Client: The target is a TonB family C-terminal domain-containing protein from Sphingomonas, and the binder is a nanobody.

Target sequence: MGSLMLVALAGAAVTYSGPTPIGDPLTWISWADYPSAALNAAKEGRTEIEISVDPTGHAARCRTVTSSGVTILDQMACAAFARRGKWEPTLDMAGKPIFAIYRQRVSWRLGNGQREAAITPPDMEVEVAKLPVPAADAKVVVRQIQRSDGSQETCDVVKPSPSAALNRAAYTVGAQLTATEPIGDAAGQLVRGARWRTIEFVEKGATPPSK

Starting nanobody: QVQLVESGGGLVQPGGSLRLSCAASGSISSIFAMGWYRQAPGKQRELVAHITSGGSTNYADSVKGRFTISRDNAKNTVYLQMNSLKPEDTAVYYCNEMGRYRLGSGYIPVDIGDSWGQGTQVTVSS

Predicted starting complex, target first:
Amino acid sequence: MGSLMLVALAGAAVTYSGPTPIGDPLTWISWADYPSAALNAAKEGRTEIEISVDPTGHAARCRTVTSSGVTILDQMACAAFARRGKWEPTLDMAGKPIFAIYRQRVSWRLGNGQREAAITPPDMEVEVAKLPVPAADAKVVVRQIQRSDGSQETCDVVKPSPSAALNRAAYTVGAQLTATEPIGDAAGQLVRGARWRTIEFVEKGATPPSK
Amino acid sequence: QVQLVESGGGLVQPGGSLRLSCAASGSISSIFAMGWYRQAPGKQRELVAHITSGGSTNYADSVKGRFTISRDNAKNTVYLQMNSLKPEDTAVYYCNEMGRYRLGSGYIPVDIGDSWGQGTQVTVSS
């Protein structure tokens, strides 16, 4: 019974948004974290968690934003990342450390070697008639700094696509997105902070990815 | 891949009118939204008006009340009726397809222009 039989790994480097992790997020959760009750019942699933990262780069709170359907798997994903996670402090435009939202998908799998790249849904999908770049390159990441009431203070493109037109469109879309989910500290008080949004451009009539 | 050709520009006196046409090589009935843009010498291209497939229209403040955008799906053409023209309306006018994104229960058009036609020159001169 080797480690190849149990894979409780997130594709953390490709399935997160938010502040830069210090170290490799794949080391923050392992097969040893697989809850015994879920392991014995052969339960699998994918959890998406959201962590409020404080200005010193530590987890202030964690919540499940998309359940795996198995509560103990969701709880363990939060516990592992909240306990072991460390991030580079997020700085505003003036260089001041602020809160930031980190989002991570965690895949709980019992299987040997089979690993699909986790498909992270975008925060916004923009339909176009024709992509000016291959679909794999048609993503833009923007960063919003939000006031404590959730209103937008700034929006900037932080990970551009190869297309200047798509980058301009992503800025426009990001600038019009208002925060419906304010950022909270450990006590749940609303705070100023940063949120990353992924804008994905898709051609009209494109087949959605399965599962 | 719909090709778009602008026409109908010309020289007109202040207070005059022109109608621009944006003729498509194929059906426009499934196009999310169409926009008219203009670019004056030394300035950035700006969105002037757009019309959605559902018929909703929007106008820049500088042209509101003077310009009217419309579409004719049977002719695969989008029009810009320009009335009460002013010297500051002098520009090359372009049309282009717009993208869209969902916000709540509705779709919002967004400018995604990455390639442009020749445009049609509008000159308003006293």
């Amino acid at each position: 019974m080797g480690s190849l039989m149990l894979v409780a790994l997130a594709g953390a480097a490709v399935t997160y948004s938010g502040p830069t992790p210090i170290g490799d997020p794949l080391t923050w959760i392992s097969w040893a974290d697989y809850p015994s009750a879920a392991l014995n019942a052969a339960k699998e699933g994918r959890t998406e968690i959201e962590i409020s990262v404080d200005p010193t780069g530590h987890a202030a709170r964690c919540r499940t934003v998309t359940s795996s359907g198995v509560t103990i798997l969701d709880q363990m994903a939060c516990a592992a990342f909240a306990r072991r996670g460390k991030w580079e402090p997020t700085l505003d435009m003036a260089g001041k450390p602020i809160f930031a939202i980190y989002r991570q998908r965690v895949s709980w799998r019992l299987g040997n070697g089979q690993r699909e790249a986790a498909i992270t849904p975008p925060d916004m999908e923009v339909e176009v008639a024709k992509l000016p770049v291959p679909a794999a390159d048609a993503k833009v990441v923007v960063r919003q700094i939000q006031r404590s009431d959730g209103s937008q203070e700034t929006c900037d493109v932080v990970k551009p696509s190869p297309s200047a037109a798509l980058n301009r469109a992503a800025y426009t879309v990001g600038a019009q997105l208002t925060a419906t989910e304010p950022i909270g500290d450990a006590a749940g008080q609303l705070v100023r902070g940063a949120r990353w949004r992924t804008i994905e451009f898709v051609e009209k009539g494109a087949t959605p990815p399965s599962k | 891949q719909v090709q778009l050709v602008e026409s109908g520009g010309g020289l007109v006196q202040p207070g005059g009118s022109l109608r621009l046409s944006c003729a498509a090589s194929g059906s426009i009935s499934s196009i999310f939204a169409m926009g008219w843009y203009r670019q004056a010498p030394g300035k950035q291209r700006e969105l002037v008006a757009h019309i959605t497939s559902g018929g909703s229209t929007n106008y820049a403040d500088s042209v509101k009340g003077r310009f009217t955008i419309s579409r004719d799906n049977a002719k695969n053409t989008v029009y810009l009726q320009m009335n009460s023209l002013k010297p500051e309306d002098t520009a090359v006018y372009y049309c282009n397809e717009m993208g869209r994104y969902r916000l709540g229960s509705g779709y919002i058009p967004v400018d995604i222009g990455d390639s442009w036609g020749q445009g049609t020159q509008v000159t308003v001169s006293s």

Where is the site?

Consultant: It spans a strand, M124 to V128, and a neighbouring helix, including A165, R168, A169, T172, V173 and Q176, with K204 nearby. Numbering is sequential along each chain, without an antibody scheme; here, residues from 124 upward are the target's and lower ones the binder's. All structures and binding outcomes are computed, not measured.

Client: How does the starting design sit there?

Consultant: In CDR3, R100 meets the target's E127, Y101 lies against M124, V126 and V173, V110 rests on the helix, and I112 touches V128. In CDR1, S30 reaches K204. This is our first baseline.

Client: What does F32M+G99N+Y101S+D114G do?

Consultant: It is expected to be a much weaker binder, with no reliable placement on the target. Serine cannot cover Y101's hydrophobic patch and is probably too short for its hydrogen bond to Q176. The other positions had only grazing contacts, but their effects cannot be separated.

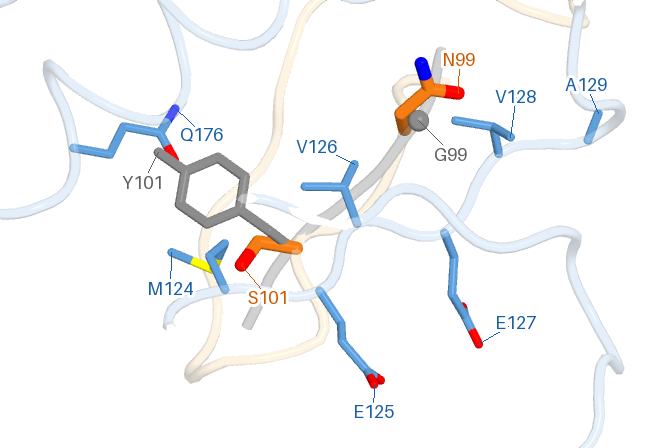
Y101S and G99N near target M124, V126, E127 and Q176, with old side chains gray, new ones orange and target residues blue. Dashes in these pictures mark polar contacts in a single prediction; the text counts only contacts that most of the models share.

Client: And S30Q+Y101V+R102Y+G113I?

Consultant: Again we expect a much weaker binder, and its position is uncertain. Valine keeps position 101 hydrophobic but lacks the ring's reach. Branched isoleucine may also strain the backbone at G113, which was hydrogen-bonded to the target's R168.

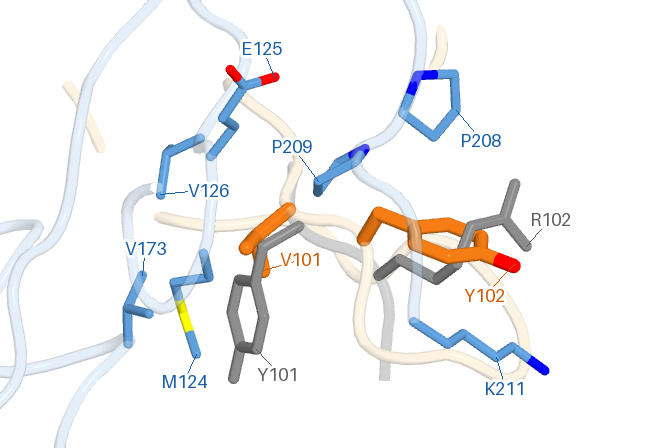
Y101V and R102Y near target M124, E125, V126 and V173.

Client: How about G99Q+Y101E?

Consultant: This variant is predicted to be a far weaker binder, without a settled pose. Glutamate would bring charge to the nonpolar patch under Y101, while glutamine adds bulk where G99 skims the target's strand. Either could contribute.

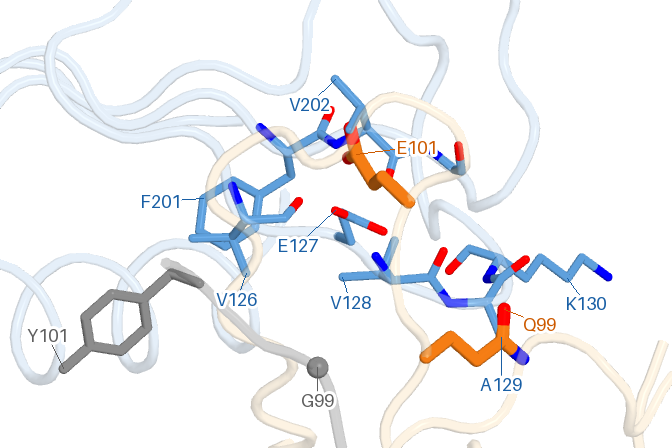
Y101E and G99Q, laid onto the baseline pose, near target V126, E127 and V128.

Client: What about F32Y alone?

Consultant: A weaker binder is expected. F32 in CDR1 only brushes the target's E127 and K204; tyrosine rests against K204, and the binder's D114 gains contact with A165. Those gains don't explain the decline.

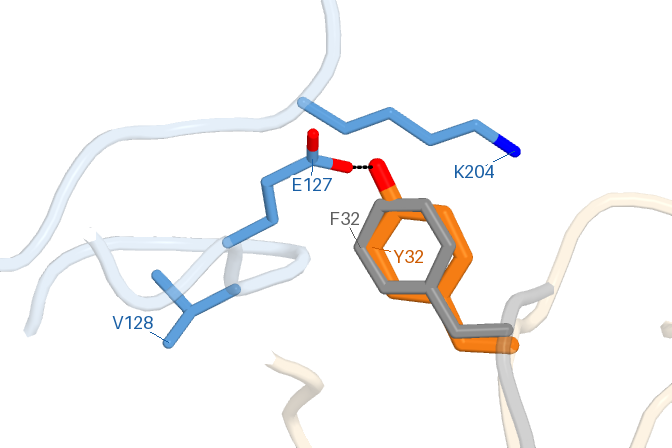
F32Y beside target E127, V128 and K204.

Client: What happens with S30Y+G99Y+R100Y+G113Y?

Consultant: It should be a much weaker binder, and no dependable complex emerges. R100 had both a backbone hydrogen bond and a salt bridge to E127, and tyrosine cannot supply the charge. Rings in place of glycines may also crowd the loop.

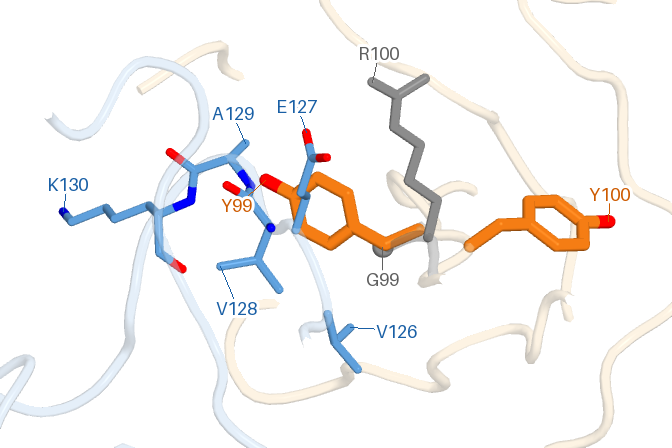
R100Y and G99Y, laid onto the baseline pose, near target V126, E127 and V128.

Client: And I112F?

Consultant: That is expected to be a stronger binder, and it becomes the baseline. Isoleucine touches V128, whereas phenylalanine also reaches P132, A165, L166 and A169, filling nonpolar space between strand and helix. The binder's V110 trades A169 for V126, and E97 meets A129. The added burial plausibly outweighs the loss of G113's hydrogen bond to R168.

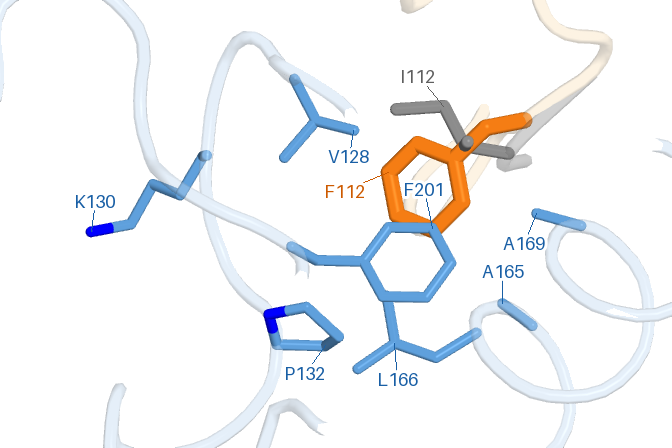
I112F among target V128, P132, A165, L166 and A169.

Client: From there, R100I+Y101N+G106V+F112P?

Consultant: The prediction is a far weaker binder with no clear docking position. It removes R100's charge and the rings at 101 and 112, and proline restricts the backbone. G106 had no consistent target contact. No single cause can be picked out.

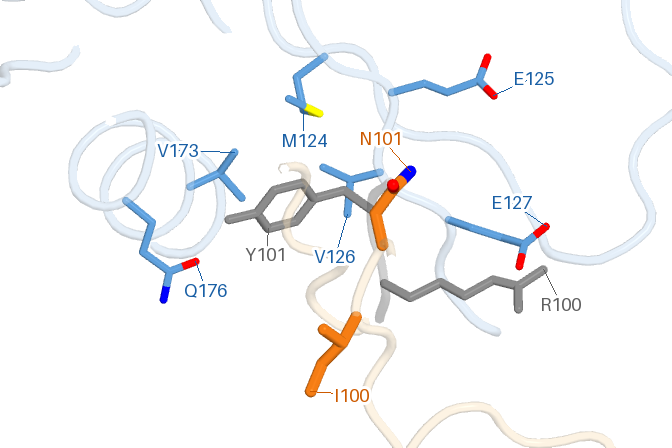
Y101N and R100I, laid onto the baseline pose, near target M124, V126, E127 and V173.

Client: What does F32Y+F112V give?

Consultant: An expected stronger binder, so both mutations enter the baseline. Valine keeps only the V128 contact, and position 32 has no stable contact before or after. Elsewhere, S30 regains a backbone hydrogen bond to K204, and V110 leaves V126 for A169 and T172, though Y101 loses its bond to Q176. The smaller residue may let the loop settle differently, but neither mutation can take the credit alone.

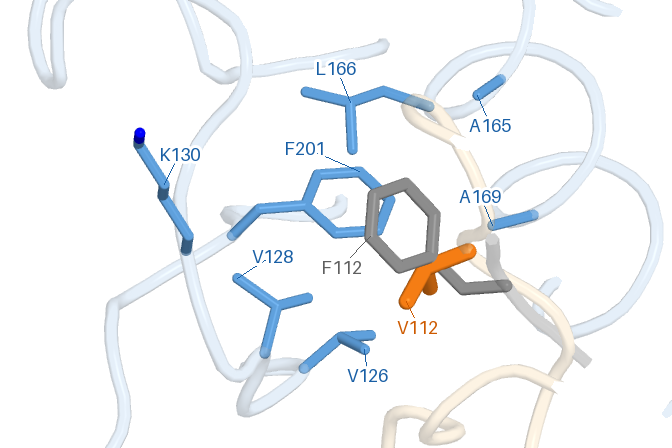
F112V near target V128, A165, L166 and A169.

Client: How does Y101W fare?

Consultant: It is expected to be a much weaker binder, and it cannot be placed with confidence. This variant isolates position 101. Tryptophan is aromatic too, so the patch formed by M124, V126 and V173 seems to need tyrosine's particular size and shape.

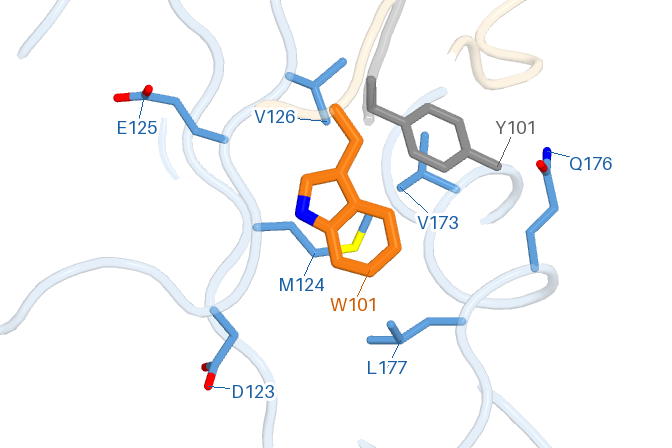
Y101W near target M124, V126, V173 and Q176.

Client: And R100I+Y101N?

Consultant: Here too, a far weaker binder is predicted, with its pose unresolved. Isoleucine cannot form the salt bridge to E127, and small, polar asparagine is a poor cover for the hydrophobic patch. Together they suffice for a large drop, without mutations at 106 or 112.

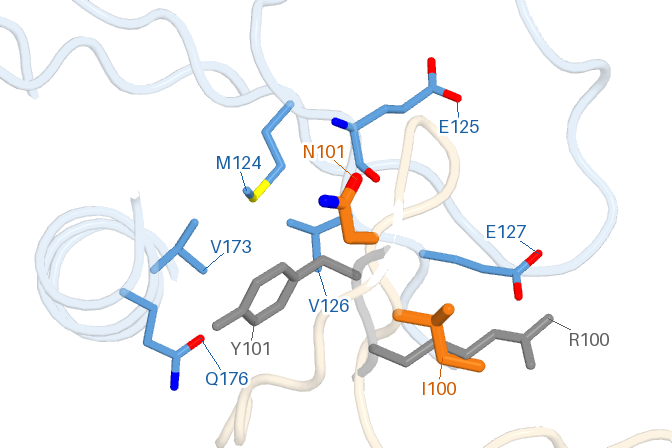
Y101N and R100I near target M124, V126, E127 and V173.

Client: What about E97M+L103Y+V110Y+V112W?

Consultant: We expect a much weaker binder, sitting in a different pose. Y103, replacing a marginal leucine, lies against L177 and hydrogen-bonds to Q176's backbone. But position 97 loses A129 and a salt bridge to K204, 110 leaves the helix, and 112 leaves V128. The large rings may not fit where the valines sat.

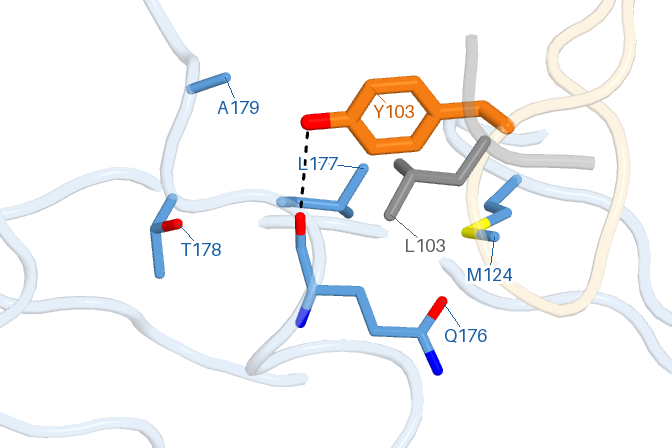
L103Y near target M124, Q176 and L177.

Client: And Y101V+V110I?

Consultant: That pair is predicted to make a much weaker binder, lacking a trustworthy pose. Isoleucine is only a little larger than the valine resting on A169, T172 and V173. Losing Y101's ring is the likelier cause, though this variant cannot prove it.

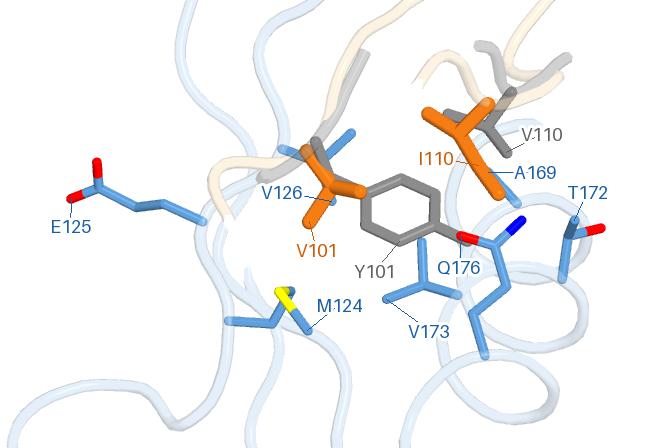
Y101V and V110I near target M124, V126, A169, T172 and V173.

Client: What does Y32F+P109Y+D111E+V112I do?

Consultant: It is expected to be a weaker binder. F32 gains contact with the target's E127, V128 and K204 to A206, and E111 forms a salt bridge with R168. Position 112 still touches V128, and 109 stays clear of the target. S30 loses its hydrogen bond to K204, which may matter, but the contacts don't fully explain the result.

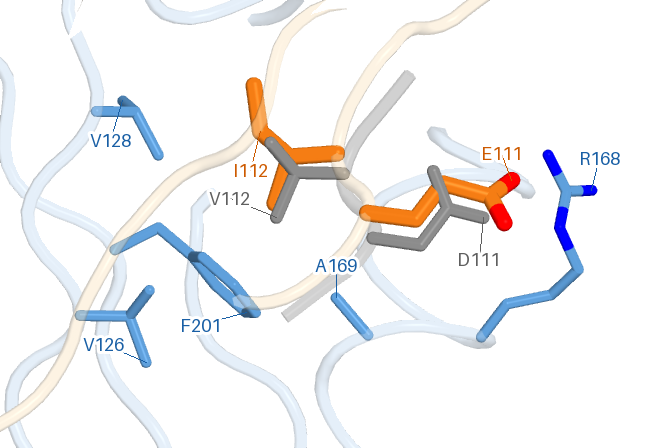
V112I and D111E near target V128, R168 and A169.

Client: How about S30Q+L103V+V110S+D111L?

Consultant: A far weaker binder is expected, with no well-defined complex even though R100 and Y101 remain. Serine at 110 puts a polar group where valine met the helix's largely nonpolar face, and leucine at 111 removes a negative charge near R168. S30's bond to K204 uses backbone, so that mutation is harder to judge.

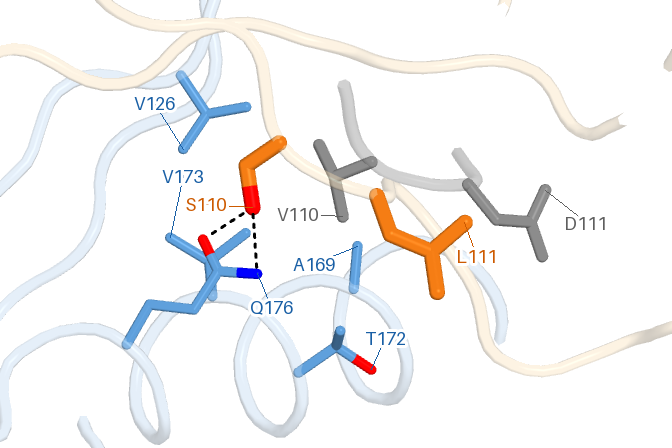
V110S and D111L near target A169, T172 and V173.

Client: And D111E by itself?

Consultant: It is predicted to be a weaker binder. Aspartate merely brushes A169, while the longer glutamate reaches R168 for a salt bridge. However, the pose shifts, S30 loses its bond to K204, and D114 comes away from P132. The new pairing may cost more elsewhere than it returns.

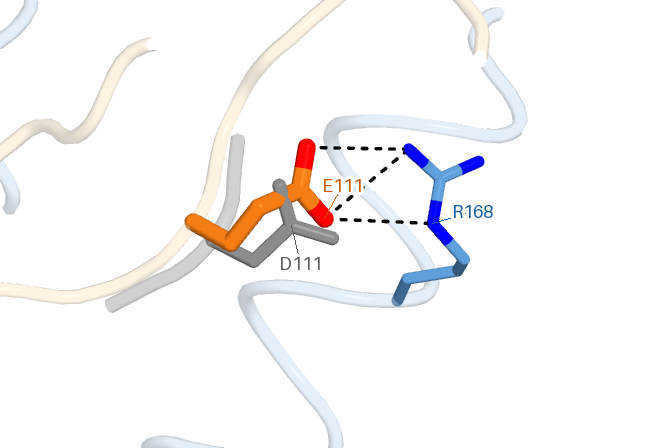
D111E beside target R168.

Client: What happens with I31F+P109F+D111E+G113S?

Consultant: This is expected to be a stronger binder, and the whole set joins the baseline. In CDR1, position 31 goes from grazing K204 to resting on A129, and Y32 now lies against E127 and V128, hydrogen-bonding to E127. E111 pairs with R168, though D114 loses P132. F109 has no lasting contact, and S113 only skims A165. Since D111E alone was unfavorable, its companions appear to matter, perhaps by seating CDR1 better.

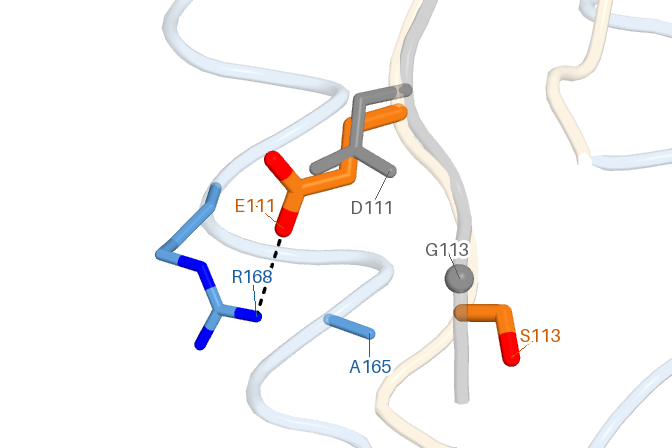
D111E and G113S near target A165 and R168.

Client: And E97D+Y101D+L103T+S113H?

Consultant: We expect a much weaker binder, with no convincing placement. Aspartate replaces Y101's ring with a short, charged group ill suited to M124, V126 and V173. The other positions had only light contacts, though they may contribute.

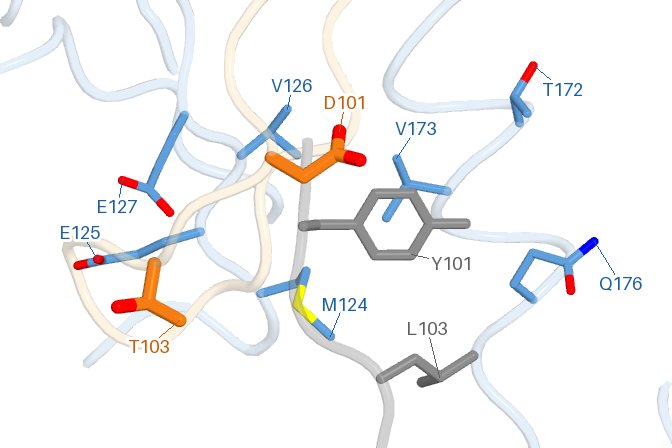
Y101D and L103T, laid onto the baseline pose, near target M124, V126, V173 and Q176.

Client: Which design comes out best overall?

Consultant: The one carrying I31F+F32Y+P109F+D111E+I112V+G113S relative to the start. It is expected to be a much stronger binder than the starting nanobody, although its predicted interface is only moderately confident.

Its sequence: QVQLVESGGGLVQPGGSLRLSCAASGSISSFYAMGWYRQAPGKQRELVAHITSGGSTNYADSVKGRFTISRDNAKNTVYLQMNSLKPEDTAVYYCNEMGRYRLGSGYIFVEVSDSWGQGTQVTVSS

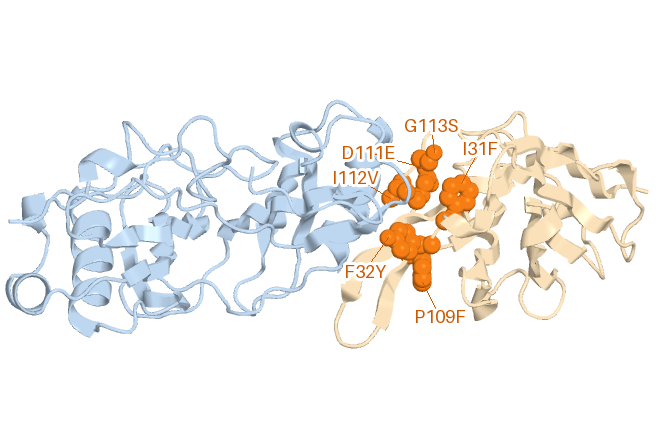
The whole final complex, with the target pale blue, the binder pale orange and side chains that differ from the start as orange spheres.

Client: So what does this target want from a binder?

Consultant: The predictions favor tyrosine at 101, over the target's M124, V126 and V173; every variant replacing it is expected to be a much weaker binder. They also favor keeping R100 paired with E127 and a compact hydrophobic V110 on the helix, though neither was changed alone. Position 112 suits a nonpolar side chain against V128: phenylalanine improved on isoleucine, and valine did better still alongside Y32.

Around that core, the favored design has S30's backbone bonded to K204, F31 on A129 and Y32 against the strand. Acidic E111 and D114 pair with R168, while the binder's framework R45 sits close to that same positive charge, a possible liability.

The predictions argue against small, charged or oversized replacements at 101 and, less directly, against large rings at 110 and 112 together. Avoid also judging a mutation by its new contact alone: F32Y and D111E each gained one, yet each was favored only in combination with other mutations.